# Mutating an antibody Fv against ribosomal protein uL16c

The target is large ribosomal subunit protein uL16c from Landoltia punctata: MLSPKRTRFRKQHRGRMKGKSYRGNHISFGRYALQAVEPAWITARQIEAGRRAISRYARRGGKIWVRLFPDKRVTLRPAETRMGSGKGSPEYWVSVVKPGRILYEIGGVSETVARTAMLLAASKMPIRTQFIIEE

The starting binder is an antibody Fv: VH: EVQLVQSGAEVKKPGSSVKVSCKASGGNFGSSMISWVRQAPGQGLEWMGVIIAGFGFTNYAQKFQGRVTITADESTSTAYMELSSLRSEDTAVYYCARFESSPKYKEYWGQGTLVTVSS VL: NFMLTQPHSVSESPGKTVTISCTRSSGSIGDATVQWYQQRPGSAPTTVIYENSKRPSGVPDRFSGSIDSSSNSASLTISGLKTEDEADYYCQSFDSSTGYEVFGGGTKLTVL

The predicted pose of the binder on its target:
Amino acid sequence: MLSPKRTRFRKQHRGRMKGKSYRGNHISFGRYALQAVEPAWITARQIEAGRRAISRYARRGGKIWVRLFPDKRVTLRPAETRMGSGKGSPEYWVSVVKPGRILYEIGGVSETVARTAMLLAASKMPIRTQFIIEE
Amino acid sequence: EVQLVQSGAEVKKPGSSVKVSCKASGGNFGSSMISWVRQAPGQGLEWMGVIIAGFGFTNYAQKFQGRVTITADESTSTAYMELSSLRSEDTAVYYCARFESSPKYKEYWGQGTLVTVSS
Amino acid sequence: NFMLTQPHSVSESPGKTVTISCTRSSGSIGDATVQWYQQRPGSAPTTVIYENSKRPSGVPDRFSGSIDSSSNSASLTISGLKTEDEADYYCQSFDSSTGYEVFGGGTKLTVL
């Protein structure tokens, strides 16, 4: 699973009681973003697939920010007809996403390149999304 | 340098299917966004869908979901649009259009393919 | 989804300036770029403006594009009209949630 190089920078949002800026619902880093319009649990595998699609399409252009981190562990329960000693439950990681959450950001590319890259990333998501522009 | 050459005109019966080809020359076909747009006689442009062949990506306008299939063959640099269950209102000129994103936006159109649906 | 509304026709004399409007029905015109296409009879469209205001190579600088957020519209302006500018003109944008391309209804420009 790939993610952007860690940075020590965090967007500071102070004094605001309105809007959704404190929950990752606003563009913070790039000029363009992919935003969720439905709630979902998005798996680490889906997040990485979206990142790869953006990176491959944009190639050397721009910078990509992945705004999701799969911090919720999910344990699969065996089916009721489970036989034998299948004791260990499979686990995987998800990010809990609400409508309005920014999934990815990109900067340093044209809007045409960004829009197409985000379309490709959207095709990897389990939910509807929309492309948005800072400003 | 980029050219798009489409297959020739076709006459079809209602209920049948048509498959229009769009051969690209020049450019990087696999990363190209190839859109299909139609124009009924005396009417405006209507978007049908798009393919990005190297990414296995297609997207279809809601109006054509279930009737349109857009495919591509990277080895021949050819995109295809197939429209099934043809009706008289599907009579139109069908265009393919390709945009080239690097270093700047450029868009090229095929010459168009007239499809006539008549009984 | 949204619609892009253009006047059905406009006309103007050679040497004059014409503006063709393209009004977005819902959502903001600024949500996606606007392209403009010129189509002469019997020919495929060609791009005259992309990304709101940019001209492809070979398009004269008398063609210009602009966005007006207050009227939720885009405009194509052609100055110094020539008889060769007589054509149909289409605006086009994107639905940001579906990725669909959306065309305006087209405007027939007559140069008298």

Binder residues are labelled HC (heavy chain) or LC (light chain) and numbered sequentially along each chain. The structures and binding effects are all model predictions, so experiments might show something different.

The site spans a helical surface and a neighbouring strand. On the helices, HC Ile52, Phe55 and Phe57 gather around target Leu120, while the HC Gly54 backbone hydrogen-bonds to target Arg56. LC Thr33, Glu51 and Phe94 meet target Glu111, Thr112 and Arg115 respectively, and LC Ser96 pairs with the strand at target Phe131.

## Round 1: LC S96G

The predicted effect of LC S96G is much weaker binding. LC Ser96, in CDR-L3, rests against target Phe131 and hydrogen-bonds to its backbone through both main chain and side chain. With glycine, the Fv has no reliable placement. Losing the hydroxyl and loosening the loop may be more than the starting interface can absorb.

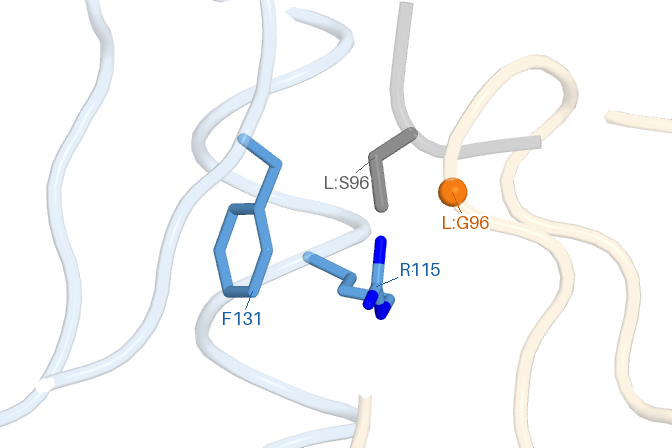
LC S96G near target Arg115 and Phe131, with the old side chain gray, the new residue orange and target residues blue. These views use one predicted model apiece and draw its polar contacts as dashes; the discussion ignores those that don't recur across predictions.

## Round 2: HC S101N + LC F94Y + LC S96G

Carrying HC S101N + LC F94Y + LC S96G, the binder is predicted to attach far less firmly. Beforehand, HC Ser101 in CDR-H3 grazes target Tyr57 and Val113, and LC Phe94 lies against target Arg115. The new pose is too uncertain to interpret. The glycine alone is already damaging in this background, and its companions do not rescue it.

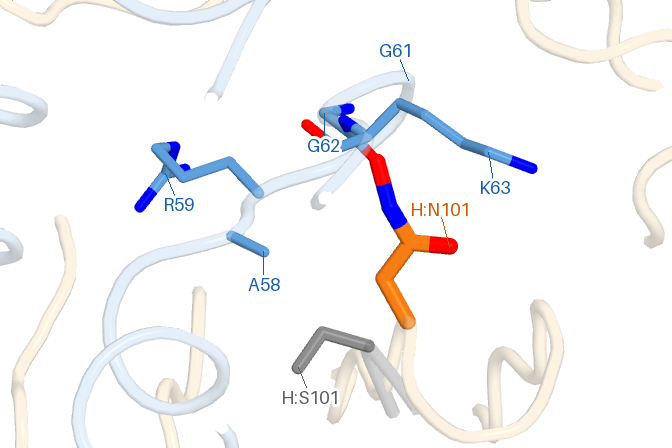
HC S101N with target Ala58, Arg59 and Lys63, the old binder superposed on the new pose.

## Round 3: HC G54Q + LC T33W + LC S96L

HC G54Q + LC T33W + LC S96L makes for a much worse predicted binder. The replaced residues are small, and their backbones hydrogen-bond to target Arg56, Glu111 and Phe131 respectively. Bulkier side chains plausibly obstruct such close approaches, but no dependable pose emerges and no single mutation can be blamed.

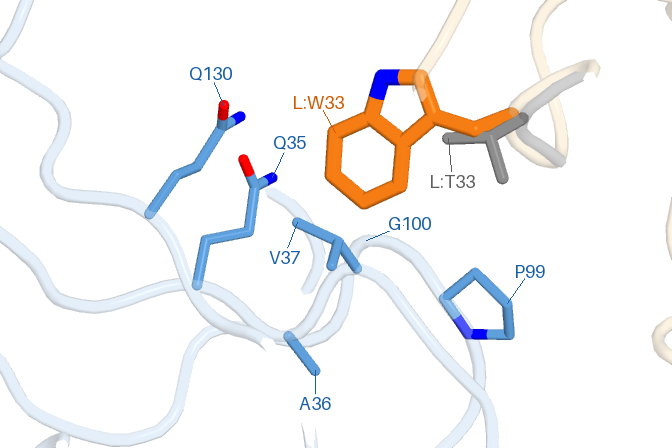
LC T33W with target Gln35, Val37 and Gln130, the old binder superposed on the new pose.

## Round 4: HC F55Y

The computed consequence of HC F55Y is greatly weakened binding. HC Phe55, in CDR-H2, nestles among target Arg56, Tyr57 and Leu120. Tyrosine adds only a hydroxyl, yet the docking becomes ill-defined. The niche may lack room for that group, or a partner to replace the water it would shed on burial.

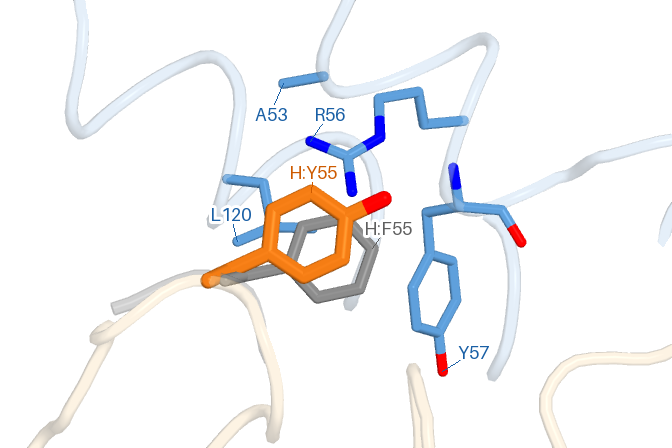
HC F55Y among target Ala53, Arg56, Tyr57 and Leu120.

## Round 5: HC M33T + HC F55D + LC S97Y

The complex bearing HC M33T + HC F55D + LC S97Y is predicted to be far looser than with the best design so far. HC Met33 only brushes target Thr116 and Leu119, as LC Ser97 does target Thr129 and Gln130. The new contacts cannot be trusted, but the natural suspect is HC Asp55, which puts a charge where a ring covered a leucine.

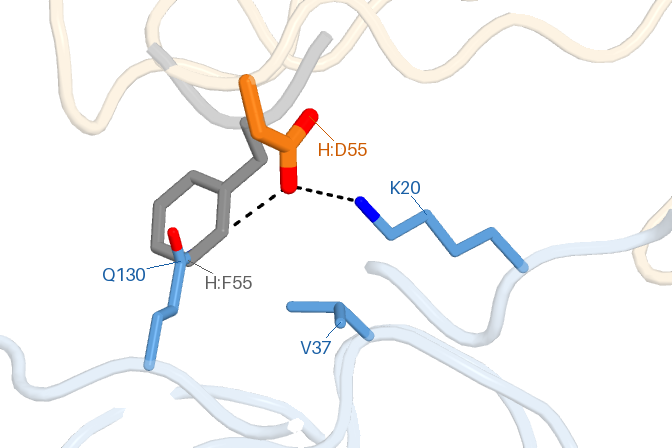
HC F55D with target Lys20, Val37 and Gln130, the old binder superposed on the new pose.

## Round 6: HC F55V + LC T33N + LC S96R

HC F55V + LC T33N + LC S96R leaves the modelled hold much looser. Valine keeps HC position 55 hydrophobic but lacks the ring's reach, while the LC mutations alter residues that bond to target Glu111 and Phe131. Any of these could explain why the Fv finds no convincing seat.

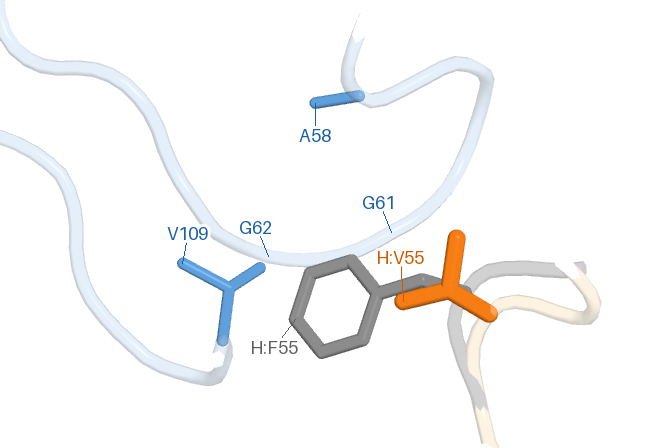
HC F55V with target Ala58, Gly61 and Val109, the old binder superposed on the new pose.

## Round 7: HC S101W + LC E51N + LC S97K

The expected effect of HC S101W + LC E51N + LC S97K is far weaker binding. Lightly engaged serines become large residues, and CDR-L2 loses the glutamate that hydrogen-bonds to target Thr112. Crowding could contribute, as could a more positive binder facing an arginine-bearing site, though the pose is too doubtful to tell.

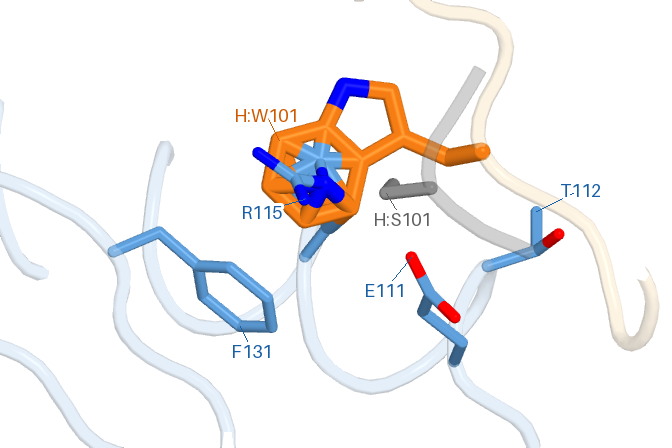
HC S101W with target Glu111, Thr112, Arg115 and Phe131, the old binder superposed on the new pose.

## Round 8: HC M33A + LC S96G + LC S97I

With HC M33A + LC S96G + LC S97I, the modelled binder probably attaches less firmly. HC Ala33 loses the methionine's faint contact with the target helix. LC Gly96 keeps the main-chain bond to target Phe131 but gives up serine's other contacts, while LC Ile97 now leans on target Gln130. That packing may partly offset the missing hydroxyl.

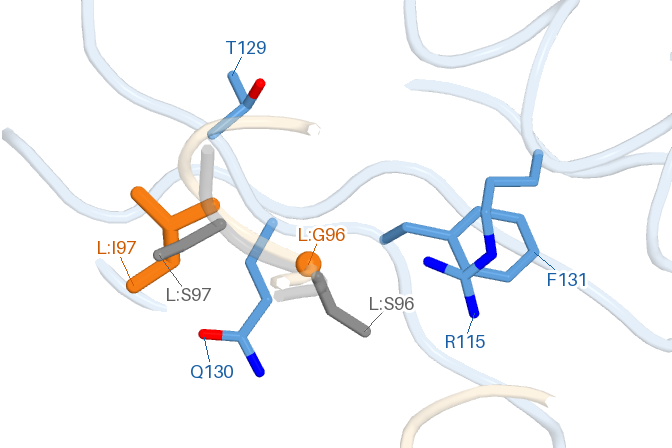
LC S96G + LC S97I beside target Arg115, Thr129, Gln130 and Phe131.

## Round 9: HC F55S + LC T33H + LC S97H

HC F55S + LC T33H + LC S97H is predicted to give a far worse binder. Serine removes the ring that meets target Leu120, and histidines add bulk at positions facing target Glu111 and Gln130. No clear binding mode remains, which fits a need for HC Phe55 without isolating it.

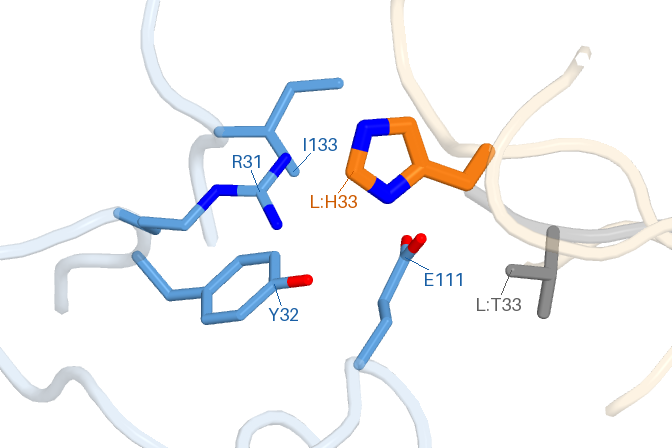
LC T33H with target Arg31, Tyr32, Glu111 and Ile133.

## Round 10: HC F99L + LC G30R + LC A32Q

The predicted consequence of HC F99L + LC G30R + LC A32Q is greatly strengthened binding, and all three are carried forward. HC Phe99 has no consistent target contact, whereas leucine settles against target Thr112. In CDR-L1, Ala32 merely skims the surface, but LC Gln32 reaches far enough to hydrogen-bond with target Arg115 and the Phe131 backbone. LC position 30 stays marginal, trading a light touch on target Ile133 for one on Glu135.

The neighbours adjust too. LC Ser96 and Ser97 engage target Gln130, LC Thr33 loses its backbone bond to target Glu111, and LC Glu51 comes close to that same acidic residue. The leucine and glutamine look the likeliest contributors, although neither is tested alone.

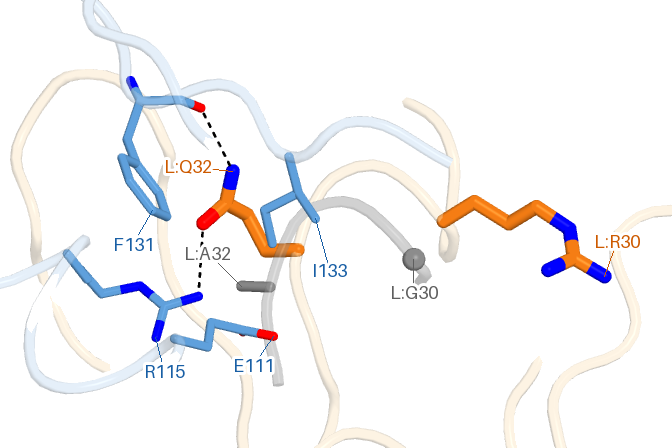
LC A32Q + LC G30R beside target Glu111, Arg115, Phe131 and Ile133.

## Round 11: LC T33S

The complex bearing LC T33S is expected to be tighter than with the best design so far, and the mutation is kept. Serine preserves threonine's hydrogen bond to target Glu111 while shedding the packing against it. Nearby, LC Ser97 exchanges packing on target Gln130 for a bond to the Thr129 backbone. Removing the methyl may let the polar groups settle more comfortably.

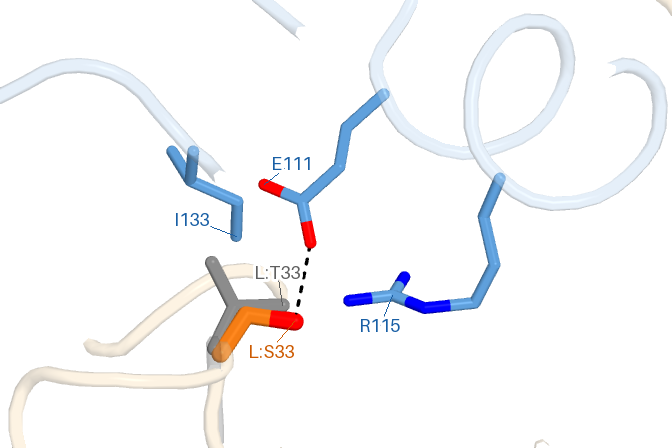
LC T33S near target Glu111, Arg115 and Ile133.

## Round 12: HC I52W + LC E51H

HC I52W + LC E51H leaves the predicted grip far looser, and neither is retained. HC Ile52 fits against target Thr116 and Leu120, where tryptophan may be too large. Histidine could in principle ease repulsion between LC Glu51 and target Glu111, but with no credible pose the two effects cannot be separated.

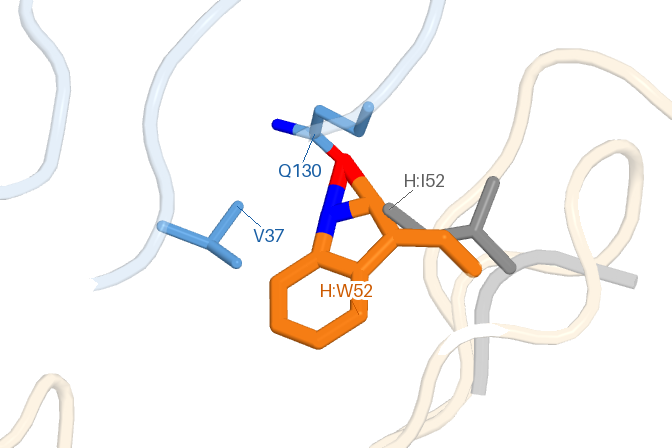
HC I52W with target Val37 and Gln130, the old binder superposed on the new pose.

## Round 13: HC S101N + LC S96G

HC S101N + LC S96G is predicted to give slightly stronger binding, and both are adopted. HC Asn101 keeps serine's packing on target Tyr57 and adds a hydrogen bond to its backbone. LC Gly96 retains the main-chain pairing with target Phe131, though the bond to target Gln130 goes, as does that from LC Ser97 to target Thr129.

Both mutations belong to the unsuccessful set in round 2. Perhaps the LC Ser96 hydroxyl is dispensable now that LC Gln32 secures the target Phe131 backbone.

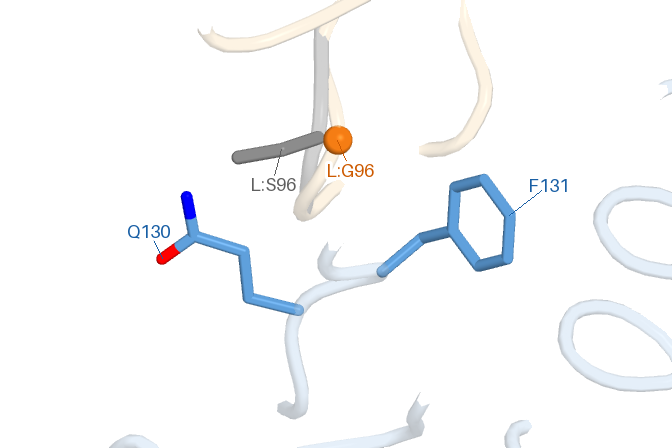
LC S96G beside target Gln130 and Phe131.

## Round 14: LC F94Y

Carrying LC F94Y, the binder is expected to attach about as firmly as before, so phenylalanine stays. Either ring lies against target Arg115, and the hydroxyl adds no evident interaction.

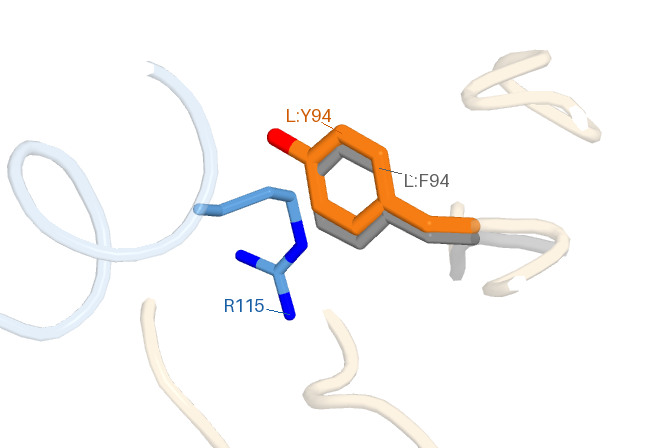
LC F94Y against target Arg115.

## The resulting design

The best design overall comes from round 13 and is predicted to bind far better than the start. It carries HC F99L + HC S101N + LC G30R + LC A32Q + LC T33S + LC S96G.

Its sequence is: VH: EVQLVQSGAEVKKPGSSVKVSCKASGGNFGSSMISWVRQAPGQGLEWMGVIIAGFGFTNYAQKFQGRVTITADESTSTAYMELSSLRSEDTAVYYCARLENSPKYKEYWGQGTLVTVSS VL: NFMLTQPHSVSESPGKTVTISCTRSSGSIRDQSVQWYQQRPGSAPTTVIYENSKRPSGVPDRFSGSIDSSSNSASLTISGLKTEDEADYYCQSFDGSTGYEVFGGGTKLTVL

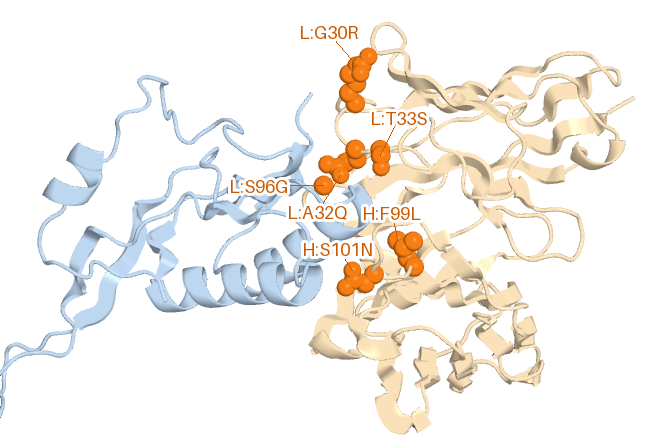
The final complex, target pale blue and binder pale orange, with side chains that differ from the start as orange spheres.

## What this target wants

The predictions favor hydrophobic cover around target Leu120, supplied by HC Ile52, Phe55 and Phe57, with HC Met33 and Leu99 extending it to target Thr116 and Thr112. An amide at HC 101 can reach the backbone of target Tyr57.

On the LC side they favor hydrogen bonding: glutamine at 32 for the target Phe131 backbone, serine at 33 for target Glu111 and Arg115, and main-chain pairing at 96. LC 94 accepts phenylalanine or tyrosine.

They argue against replacing HC Phe55, even with tyrosine. Added bulk at HC 52, 54 or LC 33, 96, and tryptophan at HC 101, also look risky, though only combinations test them. Glycine at LC 96 appears acceptable only once the surrounding interface is reinforced.